User: Which surface of the Pseudomonas cyclophilin-like domain-containing protein does this minibinder cover?

Target: MRATWLGLLASMLVLGSYSTMNEAASASSLTENTGMWMTVGEQRFAITLADNAAARALVALLPLTLDMSDLNRNEKYATLPRALPTQASKPGTIHSGDLMLYGPDTLVVFYTNFVSTYAYTRLGRVDDPARLAQALGRRGVQVMFSQN

Starting binder: EVPLEVDGDTITARDGDITYTAVRDGDVVLLEARAPRMDPEDAERAVEVMRRMLREFGVDPDAAADNYDNLRENAEENPDGPPPLQRIQVQIKQ

Structure prediction before any mutation:
Amino acid sequence: MRATWLGLLASMLVLGSYSTMNEAASASSLTENTGMWMTVGEQRFAITLADNAAARALVALLPLTLDMSDLNRNEKYATLPRALPTQASKPGTIHSGDLMLYGPDTLVVFYTNFVSTYAYTRLGRVDDPARLAQALGRRGVQVMFSQN
Amino acid sequence: EVPLEVDGDTITARDGDITYTAVRDGDVVLLEARAPRMDPEDAERAVEVMRRMLREFGVDPDAAADNYDNLRENAEENPDGPPPLQRIQVQIKQ
């Protein structure tokens, strides 16, 4: 019985029509508008974007190559070519991989964990930040942002 | 030499086009400098102002030494452009 399922790529269309169709559609939509790549040298980091106006406006600017400066040995920042919509709030605890907007136009990538009392608009988060600090280094760094 | 205006938990200062704010908020001091540009001479003056602001709060001015070095590095890398804002949070140690 299971051999008939393998012989039909179209049998996924036959397999419980709702579930099979939804899974294919889900795979397609996971690659479309929910993510972004951050590339530093040869290392590439997947970013999950927030579901807000600021993150959508950021995607509209991609691809971006930014010369990012270091601040406080816990973030890289750069000015975006255009202001984004803001809805700033205080996150309390910053985590490595947090992607934030400071003011209307400053893109921020955090690469350490710390408590902050500054307000940011959330843009997203690096999915796996374990190597982020090493990739970014201690000084200015060129970072490319692109659509998934 | 830059005059500091102390008002409770807030200190402000102005050195030409550079404005400084230091706010004590519980166990932290929040430092900010805004400037249209910051070259290395500006950065050294900013460090001196921020050191004085920390002293006014009774905080060791060397608690932010790494932040001062970072500010100097930014000014060397981009002397004609500012960071739009400089944000330095200093933890007050007991």
């Amino acid at each position: 019985m299971r051999a008939t399922w393998l012989g039909l790529l179209a049998s996924m269309l036959v397999l419980g029509s709702y579930s099979t169709m939804n899974e294919a559609a889900s795979a397609s939509s996971l690659t479309e508008n929910t993510g972004m790549w951050m590339t530093v040298g040869e290392q590439r980091f997947a970013i999950t974007l927030a579901d807000n106006a600021a993150a959508r406006a950021l995607v509209a600017l991609l691809p971006l190559t930014l010369d990012m400066s270091d601040l406080n040995r816990n973030e890289k920042y750069a000015t975006l070519p255009r202001a984004l919509p803001t809805q700033a709030s205080k996150p309390g605890t910053i985590h490595s991989g947090d992607l934030m907007l400071y003011g209307p136009d400053t893109l921020v990538v955090f690469y350490t964990n710390f408590v902050s009392t500054y307000a940011y608009t959330r843009l997203g988060r690096v999915d796996d930040p374990a190597r982020l600090a090493q990739a970014l280094g201690r000084r200015g760094v060129q970072v490319m942002f692109s659509q998934n | 030499e830059v005059p500091l205006e102390v008002d409770g938990d807030t200190i402000t200062a102005r050195d030409g086009d550079i404005t400084y704010t230091a706010v004590r908020d519980g166990d932290v001091v929040l430092l900010e400098a805004r400037a249209p540009r910051m070259d290395p001479e500006d950065a050294e003056r900013a460090v001196e102002v921020m050191r004085r602001m920390l002293r006014e709060f009774g905080v060791d001015p060397d608690a932010a030494a790494d932040n001062y070095d970072n500010l100097r590095e930014n000014a060397e890398e981009n002397p004609d452009g500012p960071p739009p804002l400089q944000r330095i949070q200093v933890q007050i140690k007991q």

Advisor: It covers the target's stretch from D70 to E75, the nearby Y102 and R139, and the loop from V115 to Y120, using its own helix 2 and strands 4 and 5. All structures and changes in binding here are computed, not measured.

User: What does L30->V do in the binder's strand 4?

Advisor: The predicted effect is strongly negative. Leucine rests against the target's T117 and Y118, whereas the valine design has no reliable placement. The shorter side chain may not reach that loop. The start remains the best design so far.

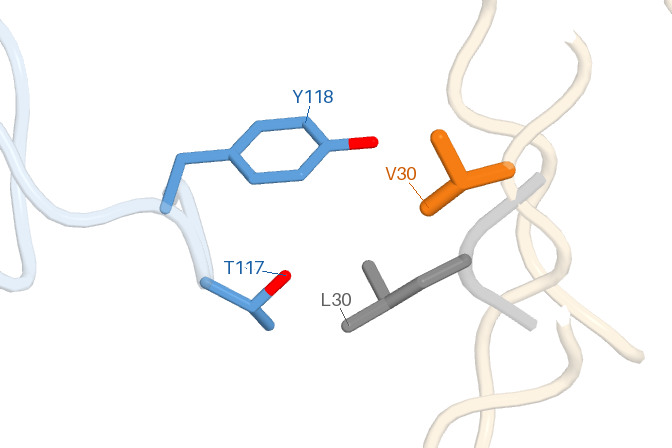
L30->V beside the target's T117 and Y118, with the old side chain gray, the new one orange and target residues blue. These views use one predicted model apiece and draw its polar contacts as dashes; the description keeps to bonds found in a majority of the models.

User: And L85->V, in strand 5?

Advisor: Here the predicted effect is positive, and the edit is carried forward. Both side chains pack against the target's Y102, so the contacts don't explain the gain. Valine's preference for strands may help.

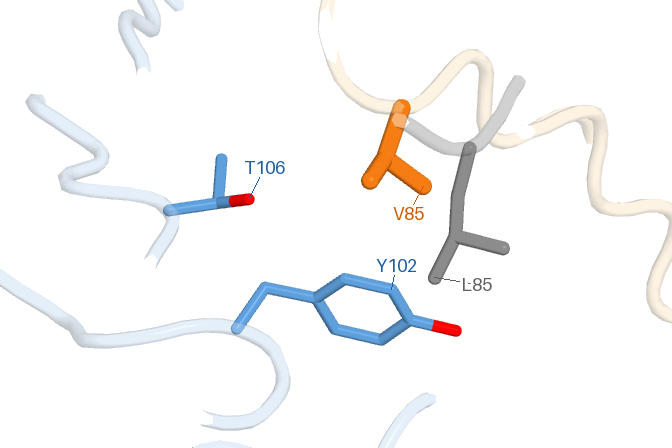
L85->V with the target's Y102 and T106.

User: What about L30->Y?

Advisor: It has a large negative predicted effect and is dropped. Leucine's packing on the target's T117 and Y118 gives way to an uncertain binding mode. With smaller and larger replacements both faring badly, the site seems to need a close fit.

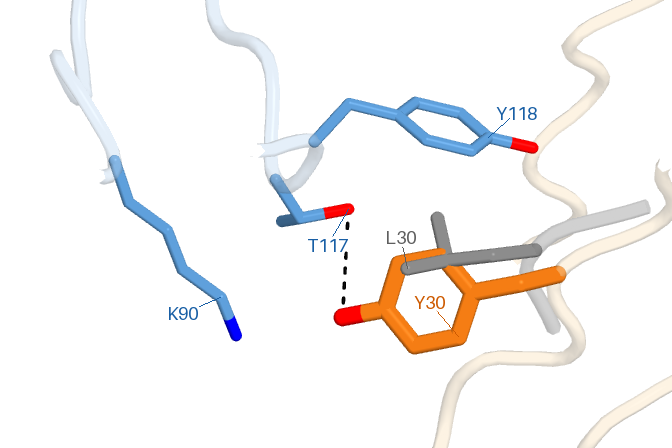
L30->Y near the target's K90, T117 and Y118.

User: How does E73->K fare in helix 2?

Advisor: The predicted effect is sharply negative, so glutamate stays. It forms a salt bridge with the target's R73, while the lysine design finds no convincing position. Facing arginine with another positive charge probably turns attraction into repulsion.

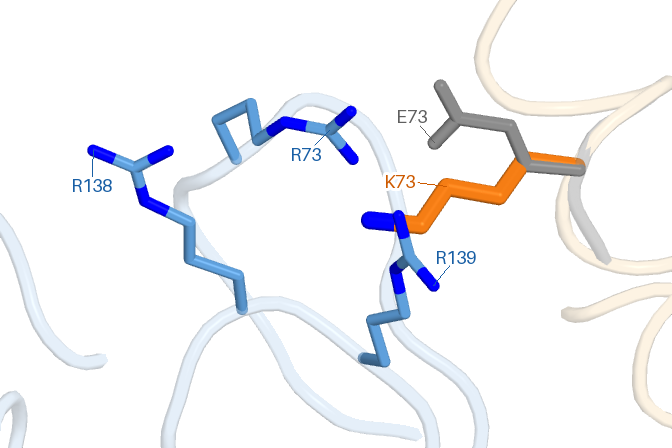
E73->K laid onto the earlier design's pose, with the target's R73, R138 and R139.

User: What happens with R87->F in strand 5?

Advisor: This is heavily negative in the prediction, and arginine is retained. It packs against the target's L71, Y102 and Y118, pairs with E75 and hydrogen-bonds to Y120, while a backbone bond links it to N72. With phenylalanine, the complex is unresolved. A ring can pack, but cannot supply the charge or side-chain hydrogen bonding that this site likely needs.

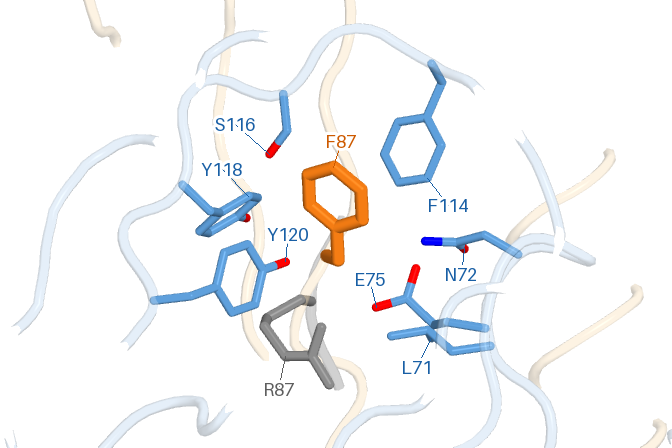
R87->F among the target's L71, N72, E75, F114, S116, Y118 and Y120.

User: And I92->R, in a binder loop?

Advisor: The predicted effect is essentially neutral, and the edit is not kept. Neither residue touches the target consistently, which may be why the added charge matters little.

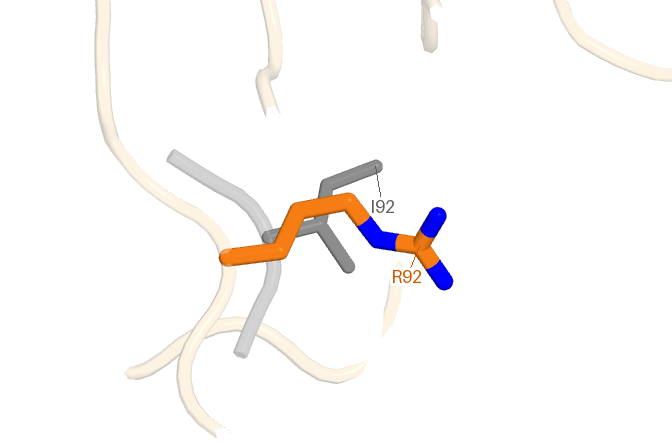
I92->R, with no target residue near enough to draw.

User: What does N70->H do in helix 2?

Advisor: Its predicted effect is very negative, so asparagine remains. That small amide hydrogen-bonds to the target's D70 and the backbone of N72, and lies against L71. The histidine design cannot be placed with confidence, perhaps because a bulkier ring cannot match that geometry.

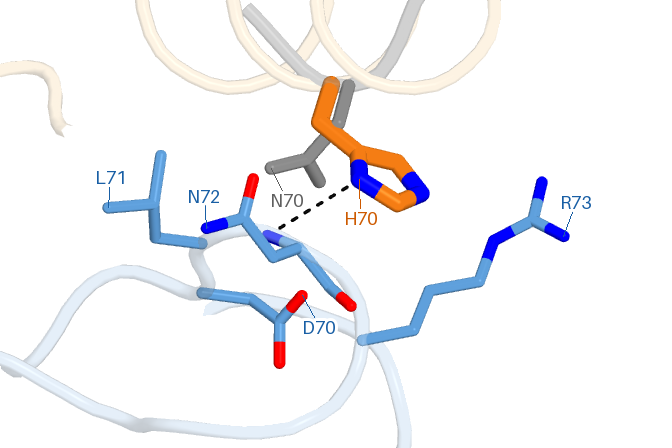
N70->H with the target's D70, L71, N72 and R73.

User: How about L30->I?

Advisor: The predicted effect is negative, and leucine stays. Isoleucine loses the packing on the target's T117 and Y118. The binder's E32 gains a hydrogen bond to Y118, but bonds disappear from binder L31 to target Y118, N67 to target N72, and E77 to target G140. Since isoleucine matches leucine in size, shape appears to matter too.

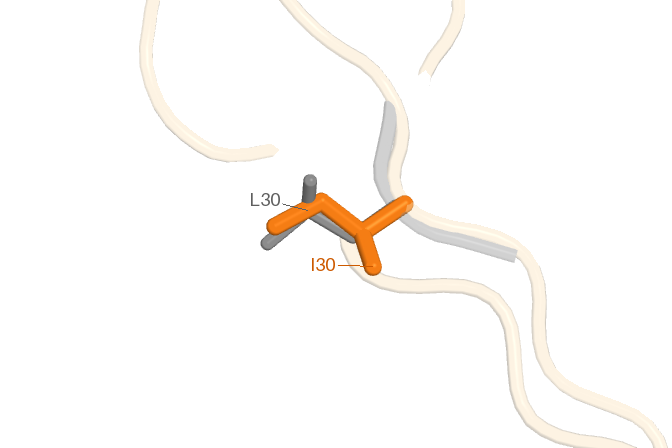
L30->I with the old binder laid onto the new pose and no target residue close enough to draw.

User: What comes of P83->A, in the loop before strand 5?

Advisor: A positive predicted effect makes this the best design so far, carrying L85->V+P83->A. Proline grazes the target's Y77, and alanine only brushes T79. The binder's N70 also gains a hydrogen bond to the target's D70 backbone, so a less constrained loop may let the binder settle better.

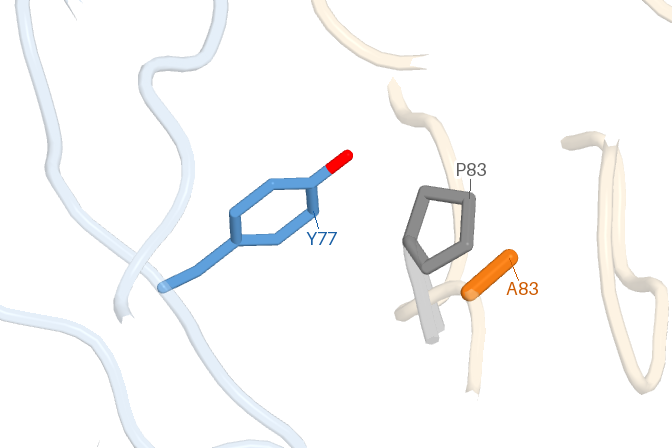
P83->A beside the target's Y77.

User: And Q89->K, in strand 5?

Advisor: The prediction is strongly negative, and the edit is discarded. Glutamine hydrogen-bonds to the backbone of the target's V115 and T117 and packs on S116; with lysine, no dependable arrangement emerges. An amide both donates and accepts hydrogen bonds, so a charged, donor-only side chain may suit this loop poorly.

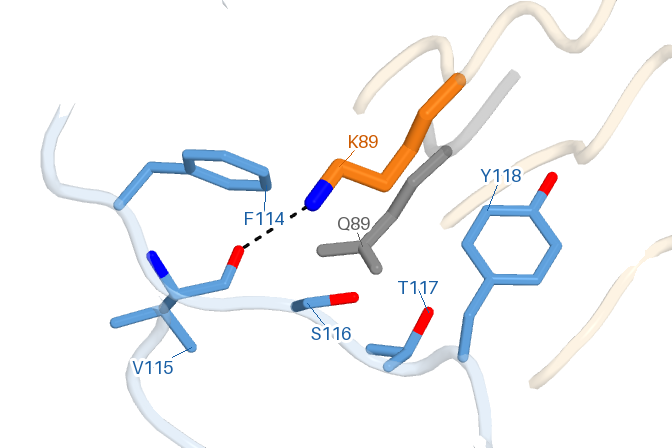
Q89->K along the target's F114, V115, S116, T117 and Y118.

User: What about its neighbor, I88->L?

Advisor: That has a negative predicted effect, so isoleucine is kept. Both residues make a backbone hydrogen bond to the target's Y118, leaving the decline unexplained by contacts. Isoleucine may support the strand better.

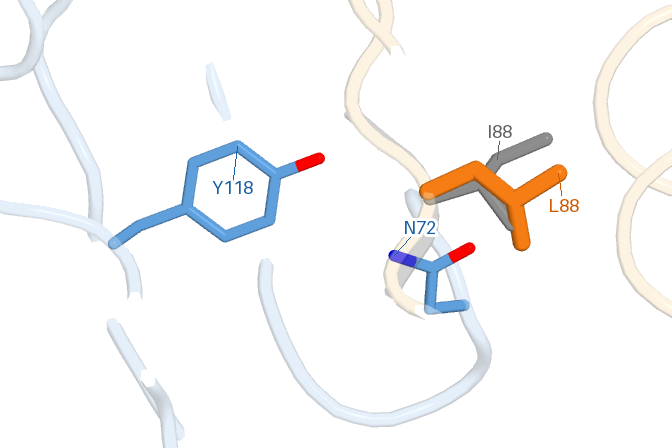
I88->L with the target's N72 and Y118.

User: How does V28->L fare in strand 4?

Advisor: The predicted effect is negative by a wide margin, and valine stays. Either side chain packs on the target's T117, but the binder's D25 loses its own contact with that threonine. This hardly accounts for so large a drop, though extra bulk might disturb the fit.

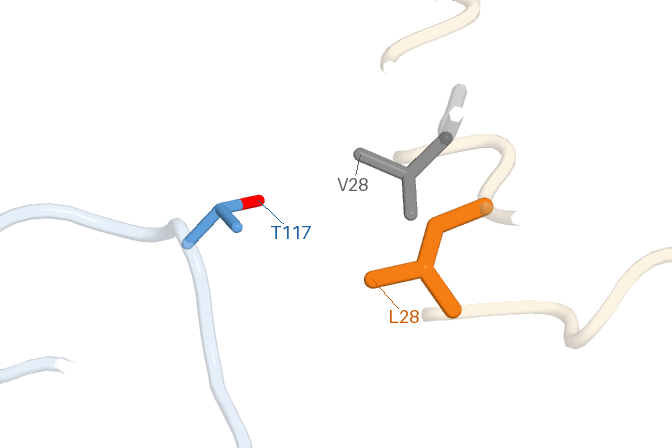
V28->L next to the target's T117.

User: What does N67->H do in helix 2?

Advisor: It comes out negative in the prediction and is set aside. Histidine keeps asparagine's hydrogen bond to the target's N72 and adds packing there, while the binder's N74 gains a bond to the target's Y77. The contacts don't explain the loss.

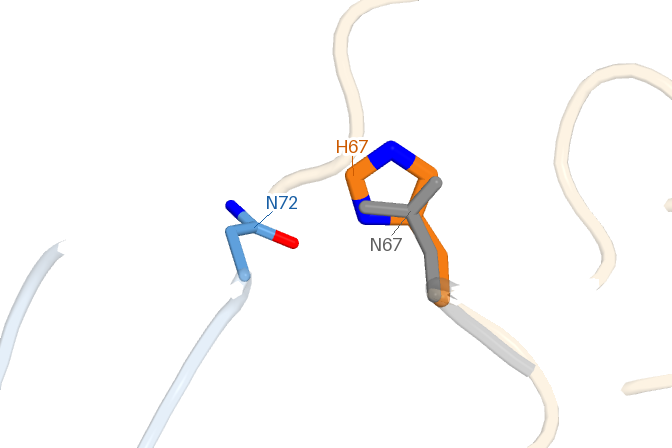
N67->H beside the target's N72.

User: And P84->V, at the start of strand 5?

Advisor: The predicted effect is strongly positive, and the edit joins the best design so far. Proline packs on the target's Y77 and A78, whereas valine only skims Y77. However, the binder's V85 gains packing and a backbone hydrogen bond with Y77, and its Q89 gains a bond to the target's T117. Binder D25, N70 and Q86 lose interactions with target T117, D70 and Y77, respectively. Removing proline plausibly lets the strand align better with the target's.

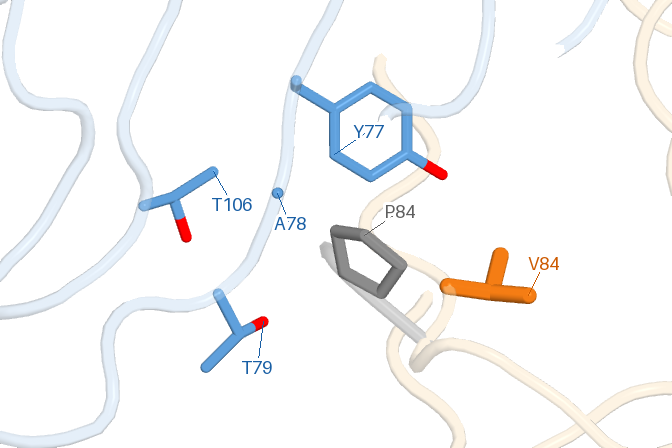
P84->V with the target's Y77, A78, T79 and T106.

User: What happens with N67->L?

Advisor: The predicted effect is negative, so asparagine stays. By now it simply packs on the target's N72, as leucine does. The edit costs the binder's N70 its hydrogen bond to the target's D70 backbone, and R87 its bond to the target's Y120. As histidine also does worse, this position may prefer a compact side chain.

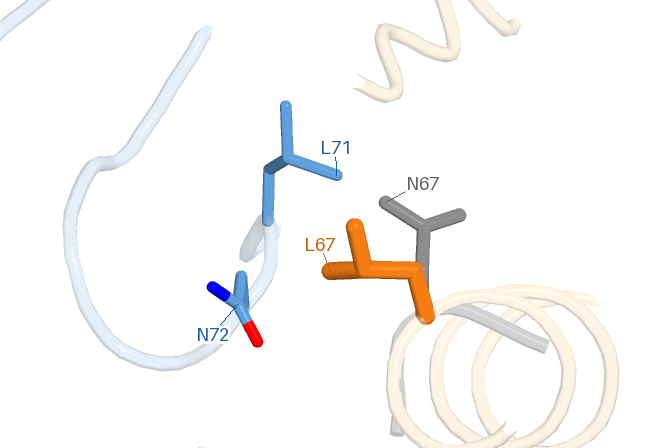
N67->L with the target's L71 and N72.

User: Which design is best overall, and what does this target want?

Advisor: The best carries L85->V+P83->A+P84->V and is predicted to bind far better than the start, with a confidently modelled interface.

Final binder: EVPLEVDGDTITARDGDITYTAVRDGDVVLLEARAPRMDPEDAERAVEVMRRMLREFGVDPDAAADNYDNLRENAEENPDGPAVVQRIQVQIKQ

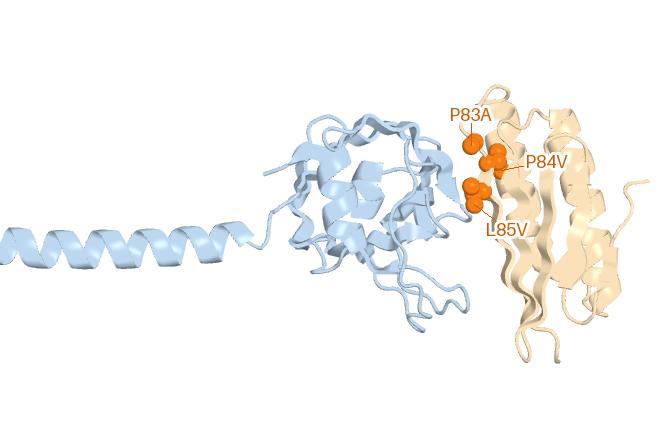
The final complex, with the target pale blue, the binder pale orange and side chains that differ from the start as orange spheres.

The predictions favor alanine at binder position 83 and valines at 84 and 85, with V85 lying against the target's Y77, Y102 and T106. Further along, they favor R87 for packing and pairing with the target's E75, isoleucine at 88, and the amide of Q89 against the target's S116 to Y118. That loop also prefers the binder's compact V28 and, at 30, leucine over valine, isoleucine or tyrosine. On helix 2, asparagines at 67 and 70 suit the target's D70 to N72. Glutamate is favored over lysine at 73, although its salt bridge is absent from the final model.

By these predictions, avoid proline at binder positions 83 and 84, extra bulk at 28, 67 or 70, lysine at 73 or 89, and phenylalanine in place of R87.